The target is a DUF1840 domain-containing protein from Gammaproteobacteria.

Target sequence: MLIKFRGENTGSIQMFGQHAQELLRLMGTSGSEKGALMAEDVPGALAKLEAAIEARKVQDAAATEAAEADAEEAKAEGHDAEPPGPALSTRAVPLIELLKQAVATDSYVMWGP

Starting nanobody, numbered sequentially along the chain: QVQLVESGGRLVQTGGSLRLSCAASGDTSNTTLTGWFRQAPGKEREFVAAIEVSDDDEYYADSVAGRFTISRDNAKNTVALQMNSLKPEDTAIYYCAAYVRLSSGRTHRYWGQGTQVTVSS

All structures and outcomes described here are computational predictions, and none has been confirmed by experiment.

The first mutant carries A50V in the binder's CDR2, where alanine only grazes target Met38. After A50V, the binder is predicted to gain affinity over the starting design. Valine packs against Met38, and this added hydrophobic contact apparently outweighs the loss of two hydrogen bonds from CDR3 to target Asn9. The mutant becomes the running best.

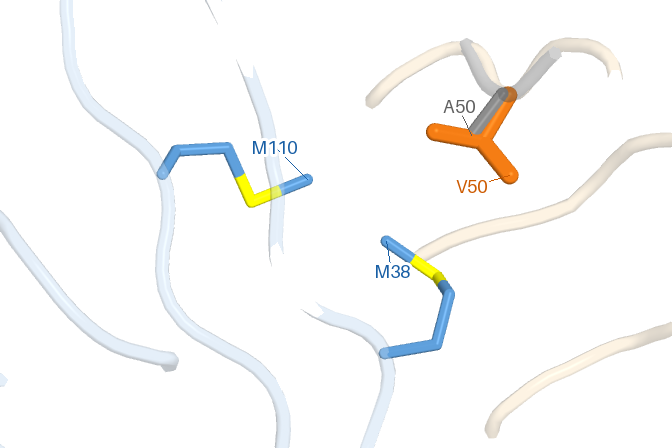
A50V beside Met38 and Met110, with the old side chain gray, the new one orange and target residues blue. Here and below, any dashes link polar atoms that lie close in one sampled model; the description keeps to bonds found in a majority of the models.

E58Y replaces a CDR2 glutamate that hydrogen-bonds to target Lys34 through its backbone. Carrying E58Y, the nanobody is expected to bind more weakly than the running best. The backbone bond survives and binder Arg109 gains a salt bridge to target Asp106, so the contacts do not explain the decline.

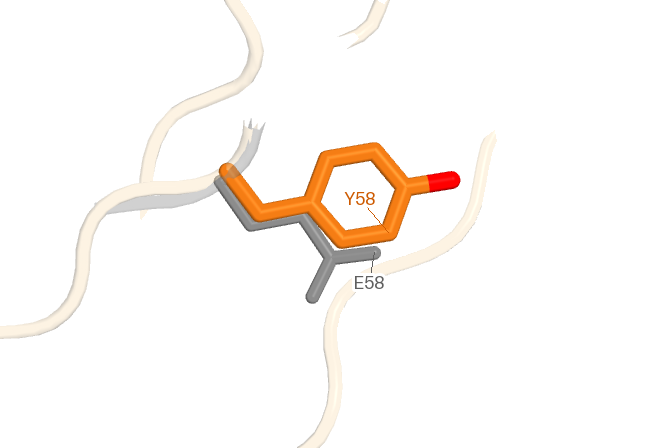
E58Y, with no target residue close enough to be drawn.

In CDR3, Y99L removes a ring that rests on target Met38 and Tyr108. Introducing Y99L decreases the predicted affinity. Leucine, probably too short for this site, only brushes Tyr108. Binder Thr32 also loses contacts with target Glu8 and Tyr108, and binder Leu33 parts from Met38.

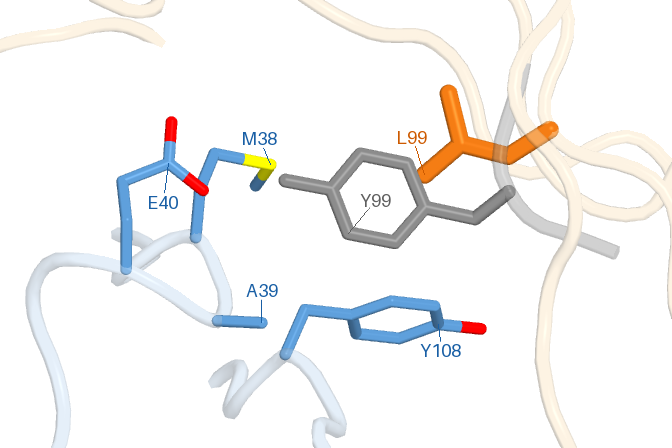
Y99L with target Met38, Ala39, Glu40 and Tyr108.

R109Q alters a CDR3 arginine that lies against target Ala39 and forms a salt bridge with Glu40. With R109Q, the modelled association seems to deteriorate. Glutamine makes only glancing contact with either residue, and binder Thr107 leaves target Ser107. The missing positive charge is the likely cause.

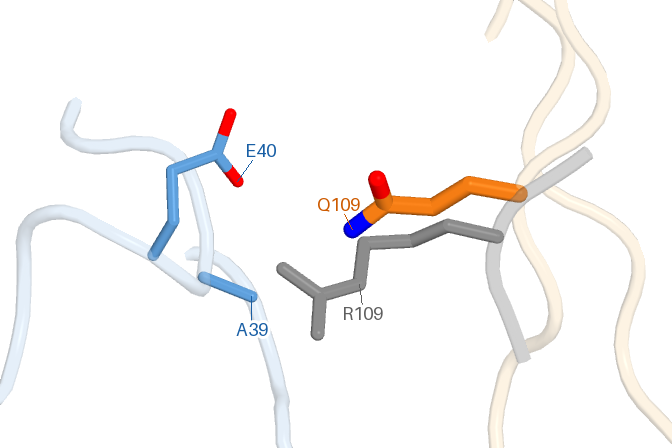
R109Q with target Ala39 and Glu40.

Binder Asp57, in CDR2, forms salt bridges with target Arg6 and Lys34 in the running best. After D57W, the prediction is a large loss in affinity. No reliable binding arrangement emerges, presumably because a bulky, neutral indole cannot replace a small carboxylate beside two positive charges.

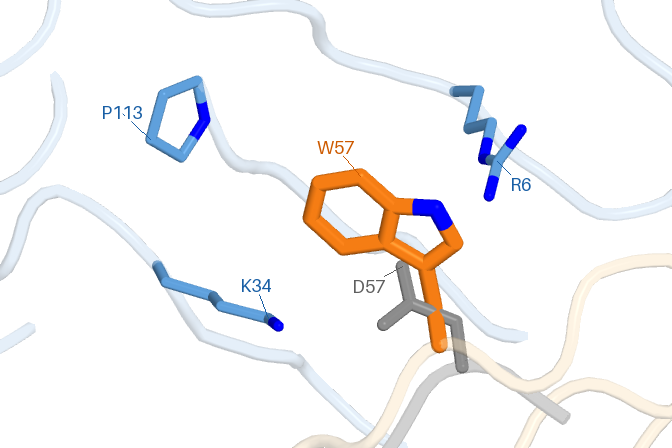
D57W with target Arg6, Lys34 and Pro113.

L33P changes a CDR1 leucine that sits on a hydrophobic patch formed by target Met38, Tyr108 and Met110. Carrying L33P, the nanobody is predicted to be a far weaker binder. Its position on the target becomes uncertain. Proline lacks the reach of leucine and may also distort the backbone.

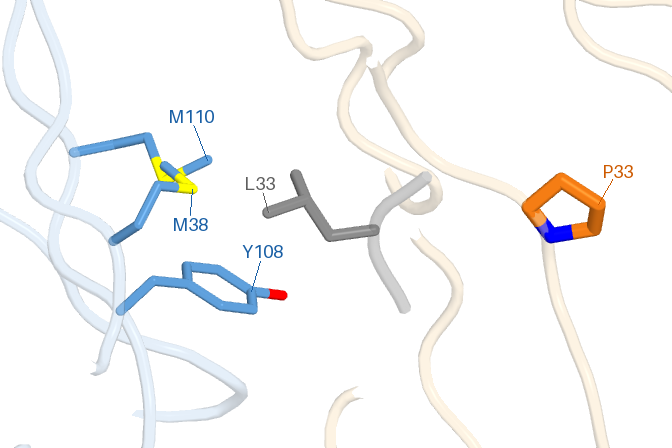
L33P laid onto the earlier design's pose, with target Met38, Tyr108 and Met110.

R109N puts a short amide in place of the binder arginine that contacts target Ala39 and Glu40. Introducing R109N sharply decreases the computed affinity. Asparagine, lacking both charge and length, keeps no stable contact with the target. Binder Arg101 gains a salt bridge to Glu8, but binder Thr32, Phe47 and Asp57 lose contacts with Tyr108, Met38 and Lys34 respectively, suggesting a wider disturbance.

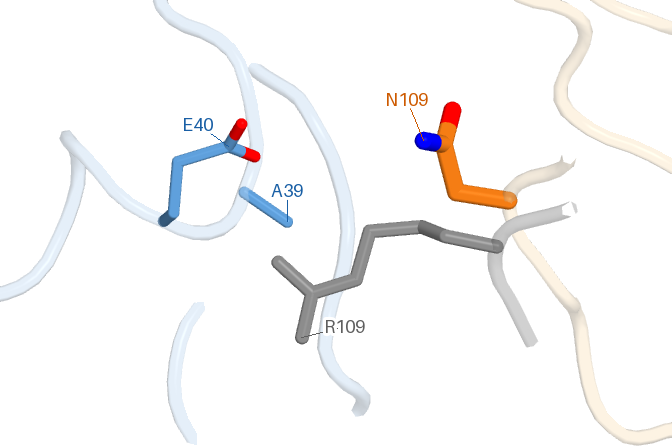
R109N with target Ala39 and Glu40.

L33G strips away the binder side chain that covers target Met38, Tyr108 and Met110. With L33G, the predicted association seems to deteriorate severely. The complex has no dependable geometry, plausibly because glycine leaves the hydrophobic patch unfilled and loosens CDR1.

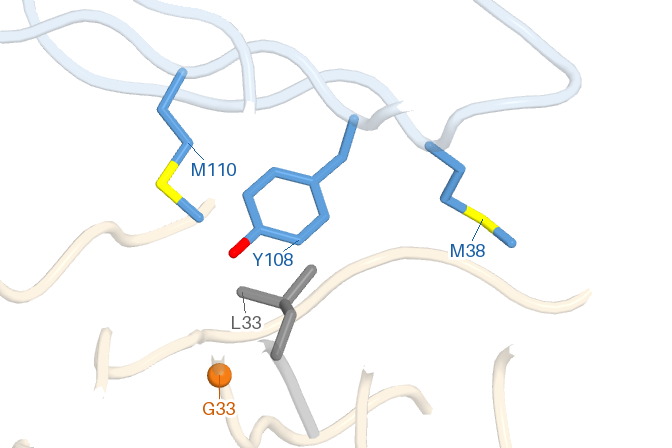
L33G with target Met38, Tyr108 and Met110.

L33Y instead offers a larger, aromatic side chain to the same three target residues. After L33Y, affinity is expected to fall far below that of the running best. Again the binder cannot be placed with confidence. The site appears to select for leucine's size and shape, which extra bulk does not reproduce.

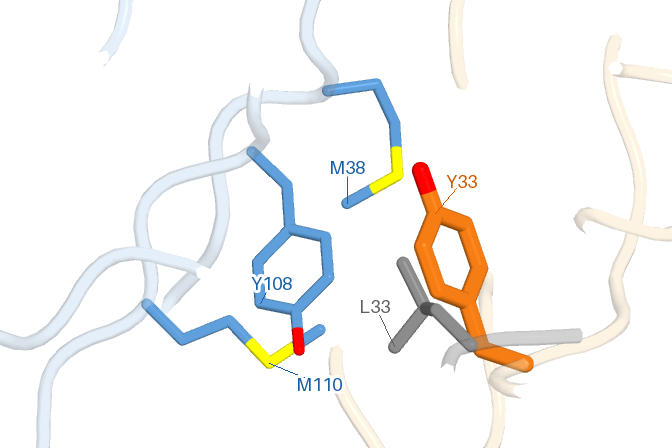
L33Y with target Met38, Tyr108 and Met110.

R109K exchanges the binder arginine at target Ala39 and Glu40 for lysine. Carrying R109K, the nanobody is predicted to bind about as well as the running best. Lysine gives up both contacts but forms a salt bridge with target Asp106, suggesting that a long cation can use either acidic partner. The running best retains arginine.

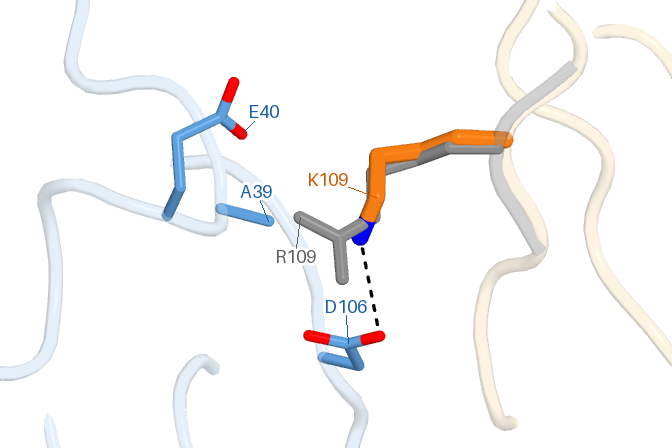
R109K with target Ala39, Glu40 and Asp106.

Binder Tyr59, in CDR2, hydrogen-bonds to target Arg6 and lies across Lys34, Gly35, Ala36 and Met110. Introducing Y59M greatly decreases the modelled affinity. No convincing complex results, perhaps because a flexible chain cannot cover this surface as a flat ring does.

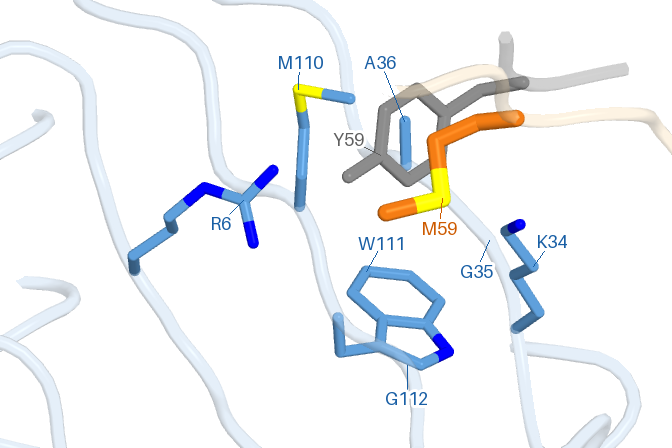
Y59M with target Arg6, Lys34, Gly35, Ala36 and Met110.

R109M places a long but neutral side chain where the binder's arginine meets target Ala39 and Glu40. With R109M, the computed association seems to weaken. Methionine finds no lasting partner and binder Thr107 loses target Ser107, although binder Tyr99 gains a hydrogen bond to the Ala39 backbone. Length apparently cannot substitute for charge.

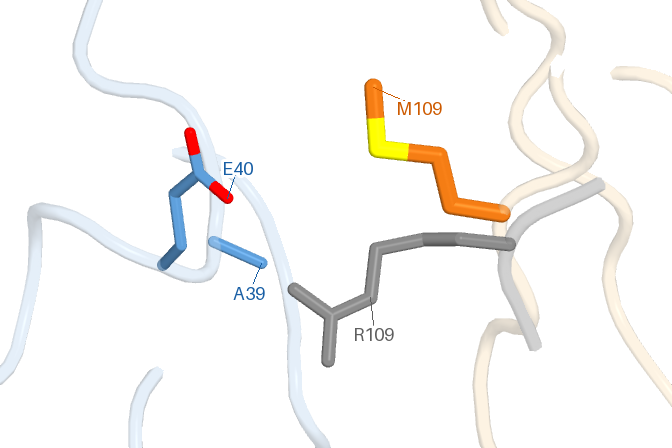
R109M with target Ala39 and Glu40.

Y59H substitutes a smaller ring for the binder tyrosine that contacts target Arg6, Lys34, Gly35, Ala36 and Met110. After Y59H, predicted affinity is roughly level with the running best. Histidine preserves the packing and trades the Arg6 hydrogen bond for one to the Gly35 backbone, so a flat, polar ring seems sufficient. Elsewhere, binder Asp62 settles against target Ser30, while binder Thr32 loses Glu8 and Tyr108. The mutation is not carried forward.

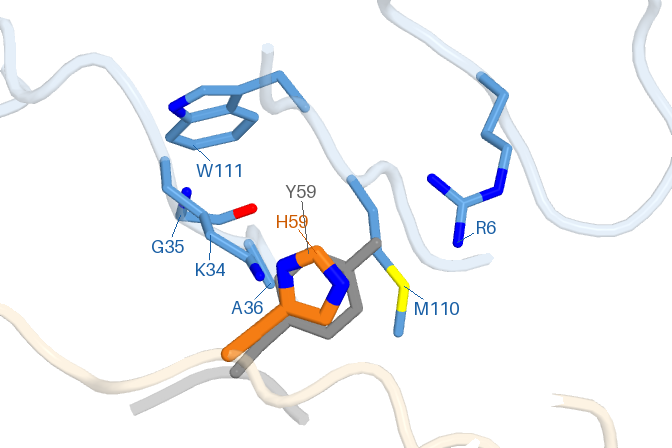
Y59H with target Arg6, Lys34, Gly35, Ala36 and Met110.

Y99R brings a positive charge to the CDR3 position where tyrosine rests on target Met38 and Tyr108. Carrying Y99R, the nanobody is expected to bind more strongly than the running best. Arginine packs against Tyr108 and Glu8, forms a salt bridge with Glu8 and hydrogen-bonds to the Asp106 backbone. Binder Glu52 also gains a hydrogen bond to Tyr108. These gains apparently outweigh reduced contact at binder Thr32 and the loss of Met38 packing by both position 99 and Leu33. This mutant, which keeps A50V, becomes the running best.

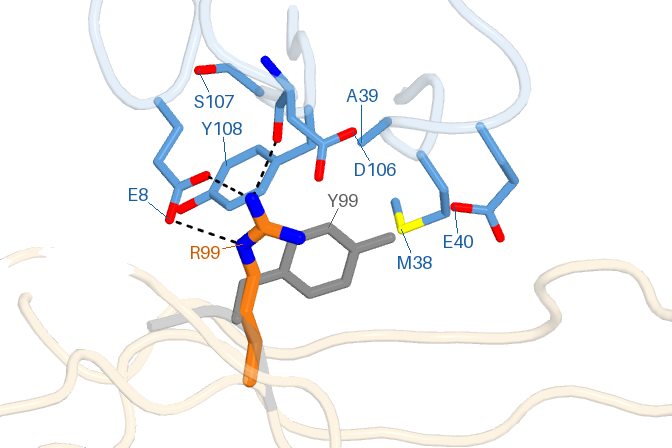
Y99R with target Glu8, Met38, Asp106 and Tyr108.

Y59L sets a branched aliphatic group in place of the binder ring that spans target Lys34 to Ala36, touches Met110 and bonds to Arg6. Introducing Y59L decreases the predicted affinity steeply. The binder finds no well-defined placement. Like methionine, leucine lacks the flat face and hydrogen bonding shared by tyrosine and histidine, either of which may matter.

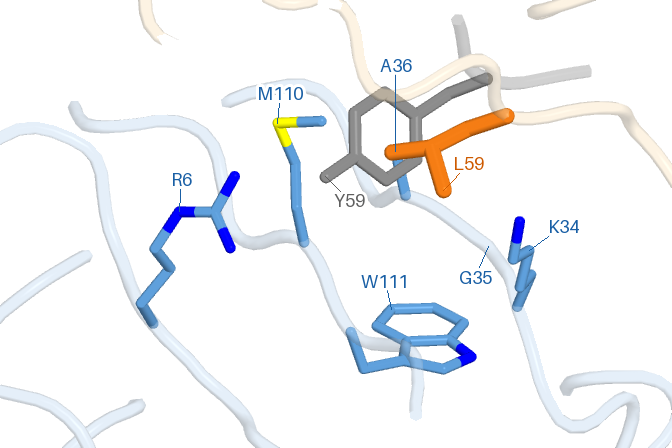
Y59L with target Arg6, Lys34, Gly35, Ala36 and Met110.

L33E introduces a carboxylate where the binder's leucine now contacts target Tyr108 and Met110. With L33E, the modelled association seems to deteriorate greatly. The binder adopts a different orientation, in which glutamate has no consistent target contact. Burying a charge against this hydrophobic patch is probably too costly.

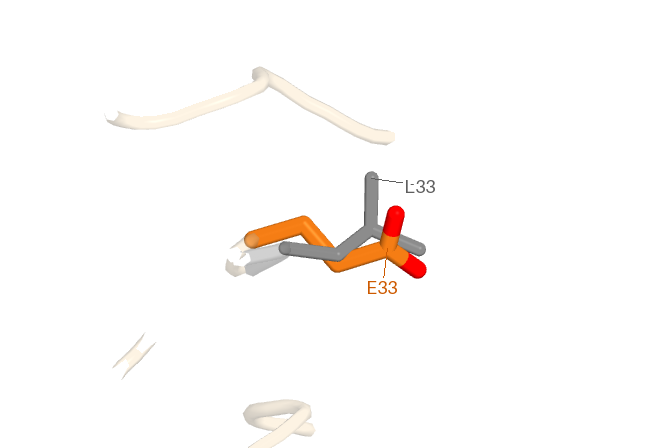
L33E with the old binder laid onto the new pose and no target residue close enough to be drawn.

V50A restores the original alanine in place of the binder valine that packs against target Met38. After V50A, the binder is predicted to suffer a large loss in affinity. It has no trustworthy pose, even though the starting design docks with alanine here. Valine may matter more now that Y99R has removed two other contacts with Met38.

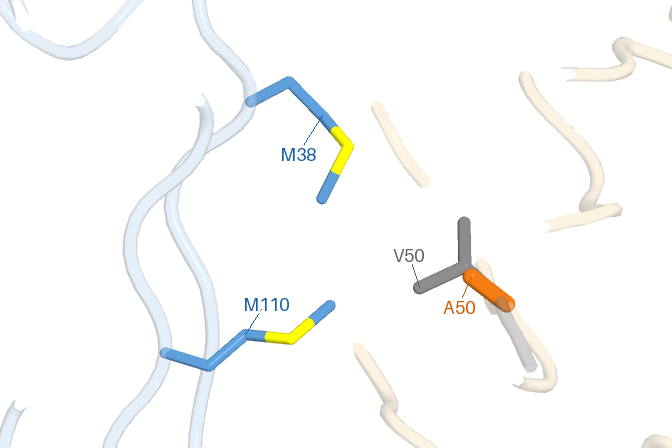
V50A laid onto the earlier design's pose, with target Met38 and Met110.

R99N shortens and neutralizes the CDR3 side chain that engages target Glu8, Tyr108 and the Asp106 backbone. Carrying R99N, the nanobody is expected to be a weaker binder than the running best. Asparagine scarcely reaches Glu8 or Tyr108, and a hydrogen bond gained between binder Thr107 and Glu8 does not appear to compensate. As with leucine, insufficient reach is a likely factor.

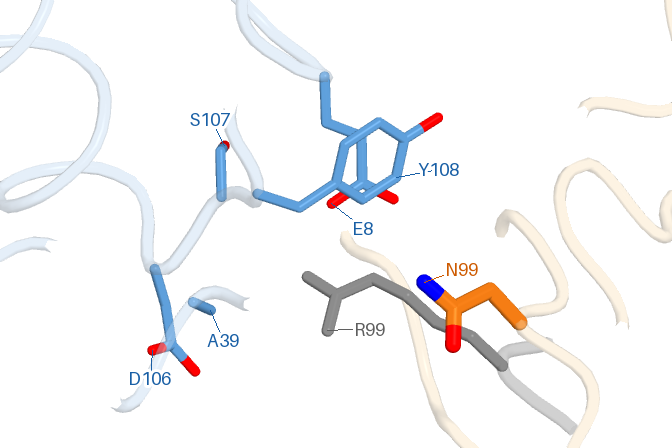
R99N with target Glu8, Asp106 and Tyr108.

The best design overall combines A50V and Y99R. It is predicted to bind far better than the starting nanobody, with moderate confidence in the modelled interface.

Final sequence: QVQLVESGGRLVQTGGSLRLSCAASGDTSNTTLTGWFRQAPGKEREFVAVIEVSDDDEYYADSVAGRFTISRDNAKNTVALQMNSLKPEDTAIYYCAARVRLSSGRTHRYWGQGTQVTVSS

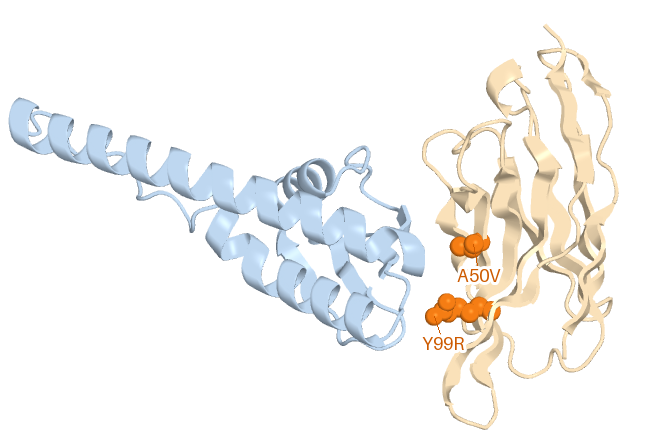
The final complex, with the target pale blue, the binder pale orange and the side chains changed by A50V and Y99R as orange spheres.

Against this target, the predictions favor a closely fitted hydrophobic center bordered by complementary charges. Binder Leu33 covers target Tyr108 and Met110, and proline, glycine, tyrosine and glutamate are all strongly disfavored in its place. Target Met38 is best met by valine rather than alanine at binder position 50, alongside framework Phe37 and Phe47. Position 59 calls for a flat, hydrogen-bonding ring, tyrosine or histidine, over target Lys34 to Ala36, where methionine and leucine serve poorly.

Around this center, target Arg6 and Lys34 pair with binder Glu52 and Asp57, and binder Asp62 hydrogen-bonds to target Ser30 and Ser32. Tryptophan at 57 and tyrosine at 58 are best avoided. On the target's acidic side, the predictions favor long cations in CDR3: arginine at 99, joining Arg101 at target Glu8, and arginine or lysine at 109 for target Glu40 or Asp106. Shorter side chains at 99 and neutral ones at 109 lower the predicted affinity.